The surface that the nanobody covered on its target, a CUT domain-containing protein from Lophotrochozoa, was largely helical and combined aromatic and aliphatic side chains with polar residues near the end of the chain.

Target sequence: QQHLEAHLNISTEELVKRVREFLGRFSISQRLFGEKVLGLSQGSVSDLLARPKPWCVLTQKGREPFARMKMFLEDQDG

Starting nanobody: QVQLVESGGGMVQPGGSLRLSCAASGFAFILFPMSWVRRAPGKGPEWVSTIYLDPSNVNYADSVKGRFTISRDNAKNTLYLQMNSLKPEDTALYYCAADNRVTGEYHWGQGTQVTVSS

Here is the predicted structure of the unmutated complex.
């Protein structure tokens, strides 16, 4: 059961990696993405994308930007 | 304020072509999947096509596949629909729509009329 729950946990590092790659590939500014999609200031976006904390240590509020990143990537799958 | 303004509609004979444009302002266009939706007289809305942030990622309703081409120009904040081989059943008011599922932000234009008749 613990193994299944770990399998279902979000890898924040992988989310950030995929988001950074997508933004770079389509020339979307990290500032614009952070402000309009994540609801974060430029400084907060920079910190979060540079040093994402693991999902398991985040509060529910701290998880919201990563949940939005996951939704963002899924929204692009059509 | 947010605006989506469609243009390029008109009257055309069956087999003809039209190119619709949708000019966007007041929101971060590049962050939105964009869609065309049409409403025929007396009918509810019918989804036509969607283009994603990756502009090569496009989907079409079966009824228009092979005849219509959706595209976007992020530098001009403009969405396009090239409509070829038009049929009378394509007659409708065509709307562009922006729907960001992550933020719940959703915008519609006023529509542009397309009429296909002999």
């Amino acid at each position: 059961q613990q193994h299944l729950e770990a399998h279902l946990n979000i890898s924040t590092e992988e989310l950030v990696k995929r988001v950074r790659e997508f933004l770079g590939r389509f020339s979307i500014s990290q500032r614009l993405f952070g402000e309009k999609v994540l609801g974060l200031s430029q400084g907060s976006v920079s910190d979060l994308l540079a040093r994402p904390k693991p999902w398991c240590v985040l509060t529910q509020k701290g998880r919201e930007p990563f949940a939005r990143m996951k939704m963002f990537l899924e929204d692009q799958d059509g | 304020q947010v605006q989506l303004v469609e243009s390029g509609g008109g009257m055309v004979q069956p087999g003809g072509s039209l190119r619709l444009s949708c000019a966007a302002s007041g929101f971060a266009f590049i962050l939105f999947p964009m869609s065309w939706v049409r409403r025929a007289p007396g009918k509810g809305p019918e989804w036509v096509s969607t283009i994603y942030l990756d502009p090569s990622n496009v989907n079409y309703a079966d009824s228009v596949k092979g005849r219509f081409t959706i595209s976007r120009d992020n530098a001009k904040n403009t969405l396009y629909l090239q409509m070829n081989s038009l049929k009378p059943e394509d007659t409708a008011l065509y709307y562009c729509a922006a729907d960001n599922r992550v933020t719940g932000e959703y915008h519609w234009g006023q529509g542009t009329q397309v009429t296909v008749s002999s």

All structures and effects on binding were computed, not measured, and are presumably reasonable estimates. Each trial mutated the template, meaning the best nanobody so far. Residues are numbered sequentially along each chain, not by an antibody scheme.

## Trial 1: Leu31Gly

Carrying Leu31Gly, the modelled complex appeared far less stable than the template's. Leu31, in CDR1, had rested against target Leu32, Lys36 and Val37, whereas the variant could not be placed reliably. Removing the side chain probably left this largely hydrophobic patch uncovered.

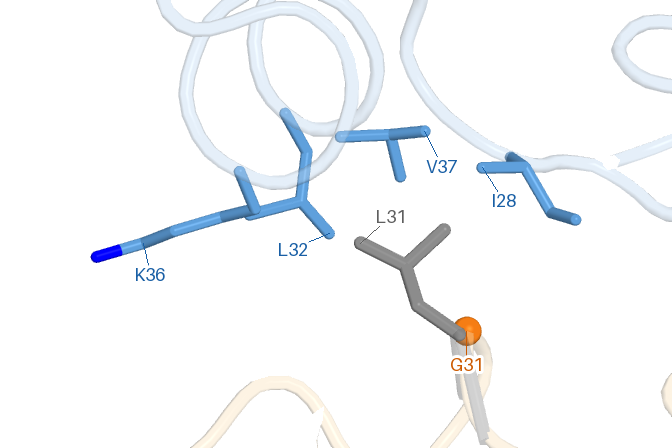
Leu31Gly laid onto the template's pose, with the old side chain gray, the new residue orange, and target Ile28, Leu32, Lys36 and Val37 blue. The close-ups each come from a single predicted structure, whose polar contacts are dashed; the text goes by what most predictions agree on, which may be fewer bonds.

## Trial 2: Arg101Ser

The Arg101Ser variant was expected to bind much more weakly than the template. Arg101, in CDR3, had lain against target Asp75, and with serine no dependable binding mode emerged. Serine presumably lacked the reach and positive charge that suit an acidic neighbour.

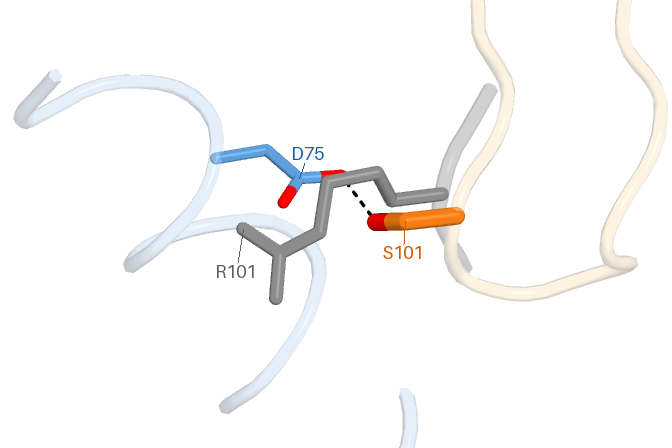
Arg101Ser beside target Asp75.

## Trial 3: Pro33Thr/Arg101Lys

For Pro33Thr/Arg101Lys, predicted binding was stronger than the template's, and both mutations were carried forward. In CDR1, Thr33 only grazed target Asp75, as proline had, while Lys101 took arginine's place against that aspartate. These unchanged contacts did not explain the gain, and neither mutation could be credited alone.

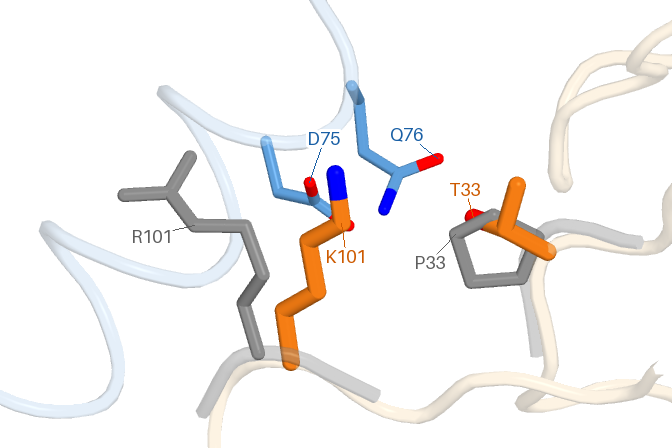
Pro33Thr/Arg101Lys with target Asp75 and Gln76.

## Trial 4: Asp54Met

Asp54Met was predicted to reduce binding sharply. Asp54, in CDR2, had touched target Phe26, but the variant's position on the target was uncertain. Although methionine generally suits aromatic rings, the aspartate's charge or compactness may have mattered more.

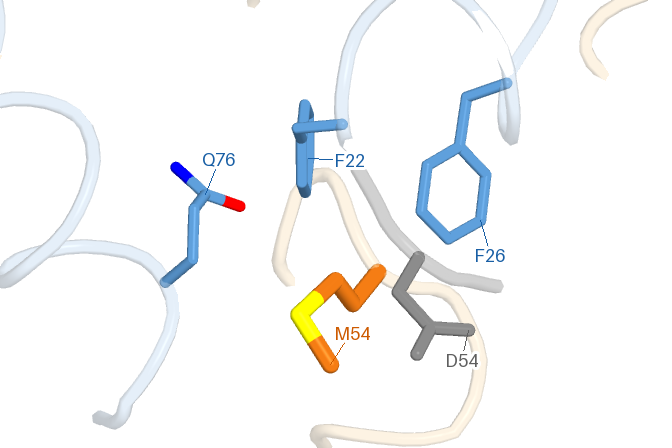
Asp54Met near target Phe22, Phe26 and Gln76.

## Trial 5: Leu53Phe/Lys101Arg

In computed binding, Leu53Phe/Lys101Arg fell far short of the template. Leu53, in CDR2, had nestled among target Phe22, Phe72 and Gln76, its backbone hydrogen-bonded to the glutamine, and Lys101 had met target Asp75. The variant gave no trustworthy arrangement. Since arginine merely restored the starting residue, crowding by phenylalanine seemed the likelier cause, though it was not isolated.

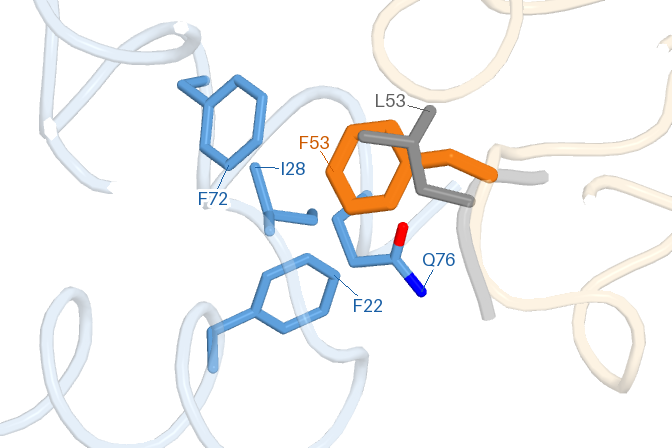
Leu53Phe among target Phe22, Ile28, Phe72 and Gln76.

## Trial 6: Tyr52Arg

In the presence of Tyr52Arg, modelled binding appeared enhanced, and the variant became the template. The CDR2 tyrosine had leaned on target Gly78; arginine instead hydrogen-bonded to the backbone of target Asp75 and lay along Gln76. Binder Leu31 also gained contact with target Phe33, and binder Asp54 with target Phe22. A long, positively charged hydrogen-bond donor plausibly suited this acidic end of the target.

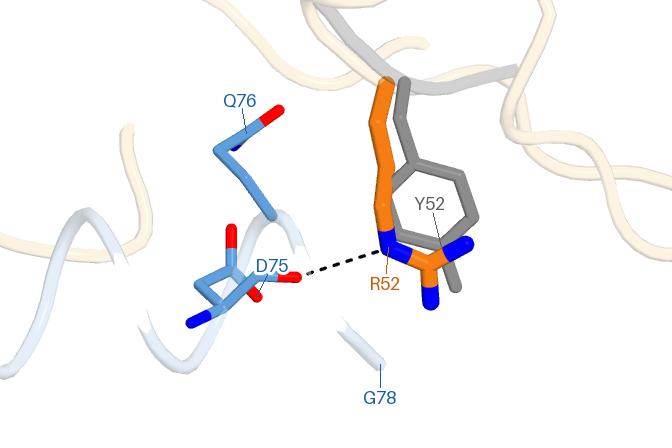
Tyr52Arg with target Asp75, Gln76 and Gly78.

## Trial 7: Pro55Leu

With Pro55Leu, the predicted complex appeared much less stable than the template's. Pro55, in CDR2, had rested on target Phe26, whereas leucine found no lasting partner. Binder Leu31 traded target Phe33 for Ile28, and binder Asp54 lost target Phe22. Proline's ring may have both covered the aromatic surface and held the loop in shape.

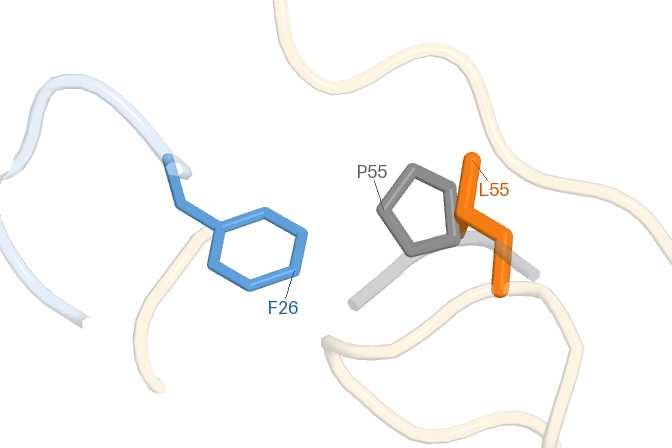
Pro55Leu and target Phe26.

## Trial 8: Asp54Met

Asp54Met, now on a template containing Arg52, was expected to weaken binding. Methionine kept the aspartate's contacts with target Phe22 and Phe26 and added Arg25. Elsewhere, binder Arg52 gained a salt bridge to target Asp75, and binder Leu31 exchanged target Phe33 for Ile28 and Phe72, but binder Leu53 lost its packing against target Phe72 and Gln76. The penalty was milder than in trial 4, yet both results suggested that a long, neutral residue here disturbed the seating of CDR2.

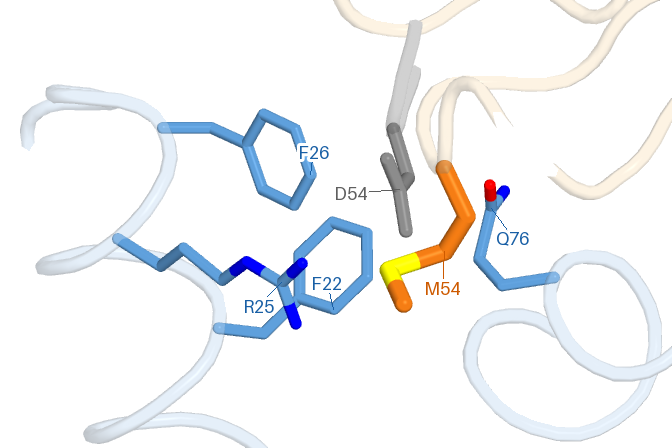
Asp54Met with target Phe22, Arg25, Phe26 and Gln76.

## Trial 9: Leu53Ile

The computed binding of Leu53Ile was stronger than the template's, and the mutation was kept. Isoleucine preserved the contacts with target Phe22, Phe72 and Gln76, including the hydrogen bond from its own backbone, and also reached Phe26. Binder Thr33 gained a hydrogen bond to target Gln76 and binder Leu31 met target Ile28, although binder Asp54 lost target Phe22. Branching nearer the backbone apparently fitted the aromatic cluster better without adding volume.

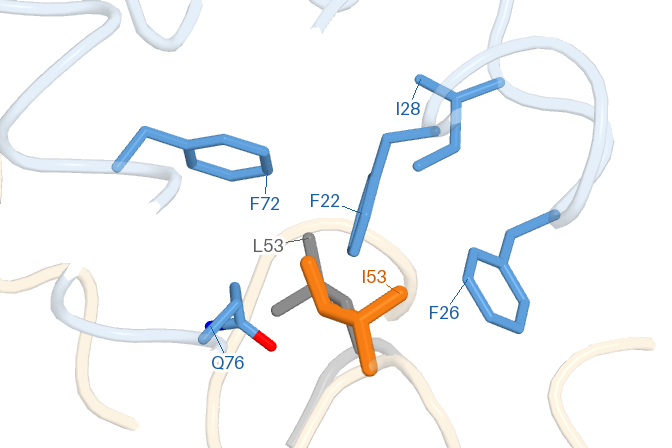
Leu53Ile among target Phe22, Phe26, Ile28, Phe72 and Gln76.

## Trial 10: Asn57His

The prediction for Asn57His was reduced binding. At this CDR2 position, histidine hydrogen-bonded to the backbone of target Gln76 just as asparagine had, so the contacts left the decline unexplained.

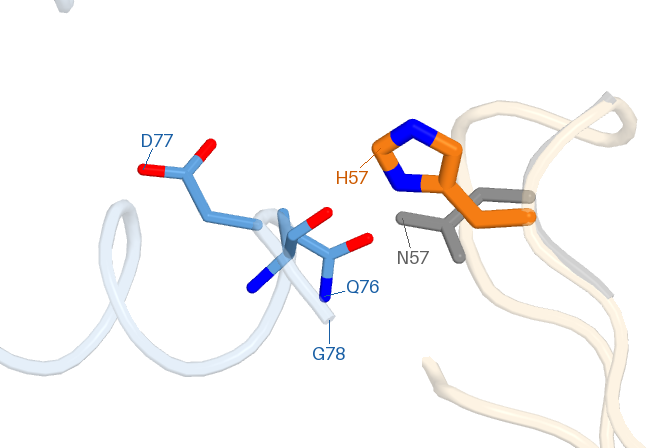
Asn57His beside target Gln76, Asp77 and Gly78.

## Trial 11: Lys101His

Lys101His underperformed the template in predicted binding. In the template, Lys101 both lay against target Asp75 and formed a salt bridge with it. Histidine stayed in contact but offered a hydrogen bond instead. Being shorter and mostly uncharged, it was probably a poorer partner for the carboxylate, in keeping with the serine result.

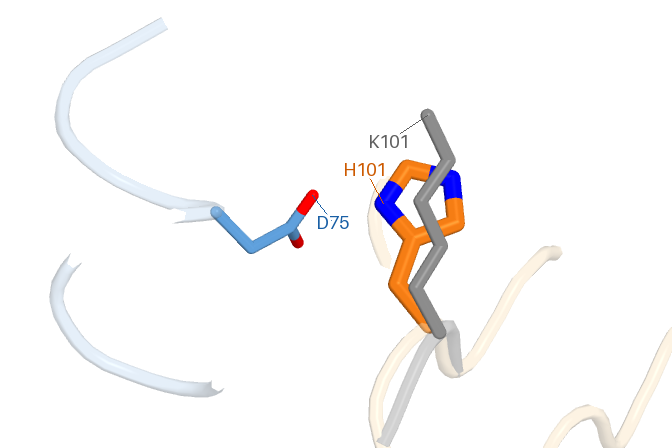
Lys101His next to target Asp75.

## Trial 12: Arg52His/Val102Lys

With Arg52His/Val102Lys present, modelled binding appeared greatly diminished. Arg52 had hydrogen-bonded to the backbone of target Asp75 and touched Gln76 and Gly78, while Val102, in CDR3, had sat among target Val37, Arg68, Met71 and Phe72. The variant had no well-defined placement. Losing arginine's reach or pushing a positive charge into a mostly nonpolar site could each have been responsible.

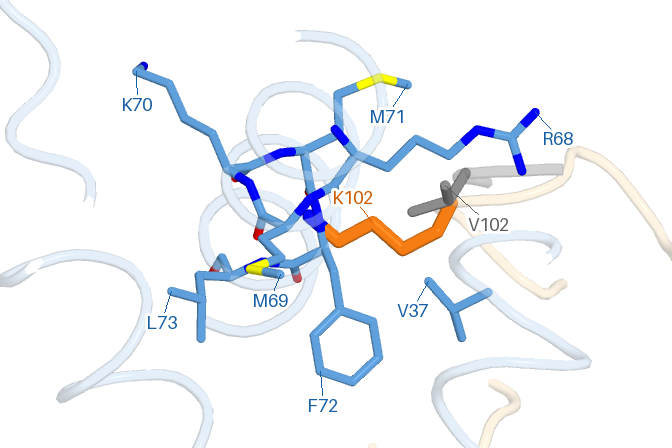
Val102Lys laid onto the template's pose, near target Val37, Arg68, Met71 and Phe72.

## Trial 13: Val58Thr

Carrying Val58Thr, the computed complex appeared about as stable as that of the template, which was retained. Neither residue at this CDR2 position engaged the target consistently, which probably explained why a polar side chain of similar size mattered so little.

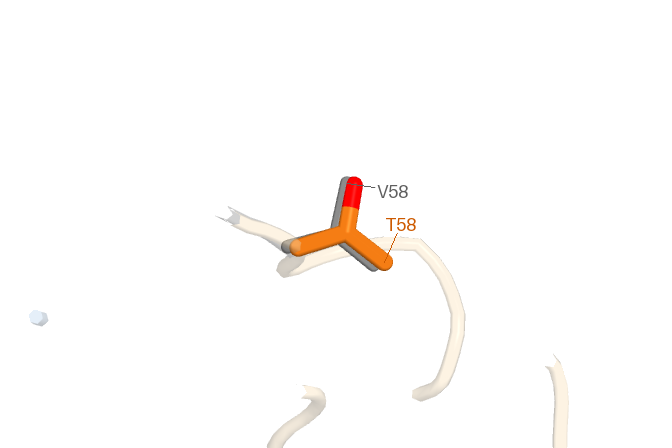
Val58Thr, with no target residue near enough to be drawn.

## Trial 14: Ile30Phe

The Ile30Phe variant was expected to bind more weakly than the template. In CDR1, phenylalanine kept isoleucine's contact with target Ile28 and extended to target Leu32, but binder Ala28 and Leu31 both lost touch with that leucine. The larger ring seemed to win its new contact by displacing its neighbours.

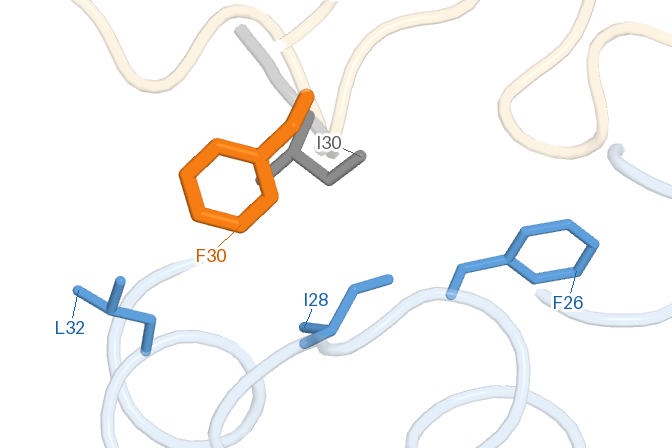
Ile30Phe with target Phe26, Ile28 and Leu32.

## Trial 15: Ile53Tyr

For Ile53Tyr, predicted binding was far weaker than the template's. Ile53 had fitted among target Phe22, Phe26, Phe72 and Gln76, whereas with tyrosine the nanobody could not be positioned with any certainty. The site probably lacked room for an aromatic ring, a reading consistent with the phenylalanine in trial 5.

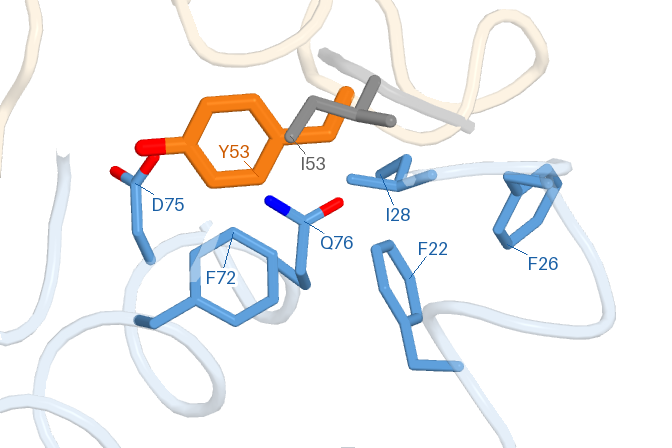
Ile53Tyr among target Phe22, Phe26, Phe72 and Gln76.

## Trial 16: Asn57Ser

Asn57Ser was predicted to reduce binding. Serine kept asparagine's hydrogen bond to the backbone of target Gln76, but binder Thr33 lost its own bond to that residue. Together with the histidine result, this suggested that asparagine's particular geometry mattered beyond simply making the bond.

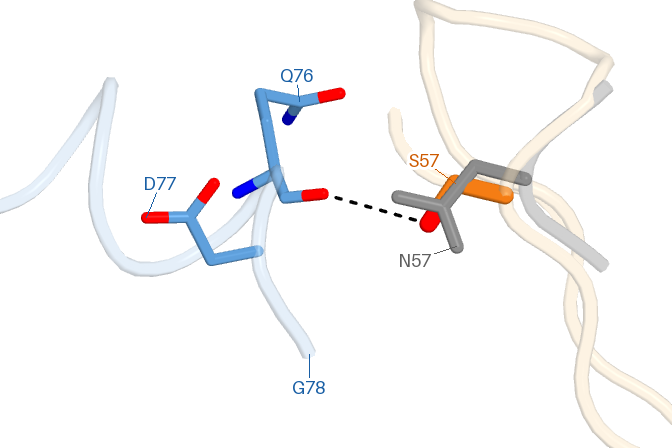
Asn57Ser near target Gln76, Asp77 and Gly78.

## Trial 17: Leu31Lys

In modelled binding, Leu31Lys underperformed the template by a wide margin. Leu31 had covered target Ile28, Leu32, Lys36 and Val37, and no convincing complex emerged with lysine. Where glycine had removed hydrophobic bulk, lysine presumably brought an unwelcome charge onto the same patch, close to the target's own lysine.

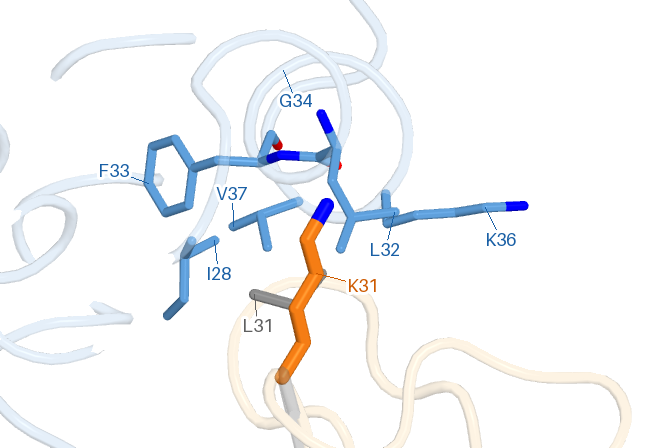
Leu31Lys laid onto the template's pose, near target Ile28, Leu32, Lys36 and Val37.

## Trial 18: Asn100Leu

In the presence of Asn100Leu, predicted binding appeared enhanced, and the mutation was kept. The CDR3 asparagine had hydrogen-bonded to the backbone of target Lys36; leucine instead settled against target Phe72. Binder Val102 relinquished that ring, while binder Ile53 gained target Ile28. Hydrophobic burial here was perhaps worth more than a hydrogen bond for which water could compete.

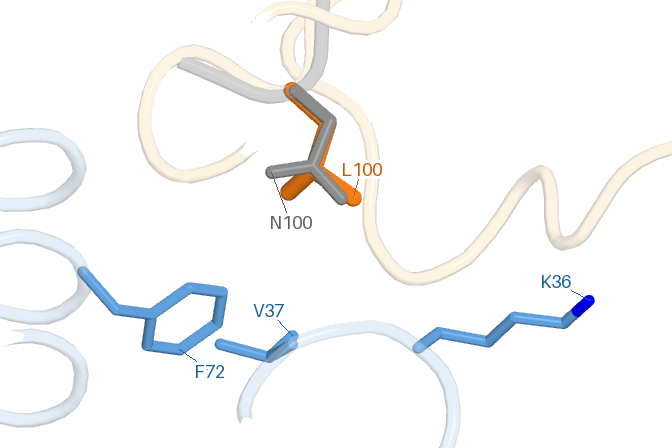
Asn100Leu with target Lys36, Val37 and Phe72.

## The resulting design

The best design overall carried Pro33Thr/Tyr52Arg/Leu53Ile/Asn100Leu/Arg101Lys. It was predicted to bind far better than the starting nanobody, and its interface was modelled with confidence.

Final nanobody: QVQLVESGGGMVQPGGSLRLSCAASGFAFILFTMSWVRRAPGKGPEWVSTIRIDPSNVNYADSVKGRFTISRDNAKNTLYLQMNSLKPEDTALYYCAADLKVTGEYHWGQGTQVTVSS

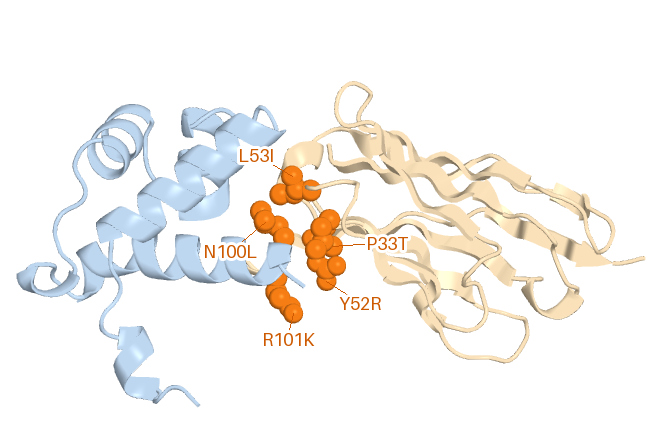
The whole final complex, with the target pale blue, the nanobody pale orange and the side chains that differ from the start as orange spheres.

## What the target wanted from a binder

On the target's hydrophobic surface, the predictions favored medium-sized aliphatic side chains. Binder Ile53 filled the site formed by target Phe22, Phe26, Ile28 and Phe72, binder Leu31 covered target Ile28, Leu32, Lys36 and Val37, and binder Leu100 met target Phe72. Binder Ile30 added contact with target Ile28, and binder Val102, never mutated alone, lay against target Arg68 and Met71.

Around target Asp75 and Gln76, they favored long, positively charged residues at binder positions 52 and 101 and a hydrogen-bonding asparagine at 57. Binder Thr33 also bonded to target Gln76, though its contribution was not isolated. Beside target Phe26, the preferred binder residues were Pro55, perhaps for loop shape, and Asp54, which formed a salt bridge with target Arg25 in the final model.

The predictions argued against aromatic bulk at binder positions 30 and 53, glycine or lysine at 31, methionine at 54, leucine at 55, histidine or serine at 57, and shorter, uncharged residues at 101. They also disfavored larger side chains that gained contacts while dislodging the binder's aliphatic anchors at 31 and 53.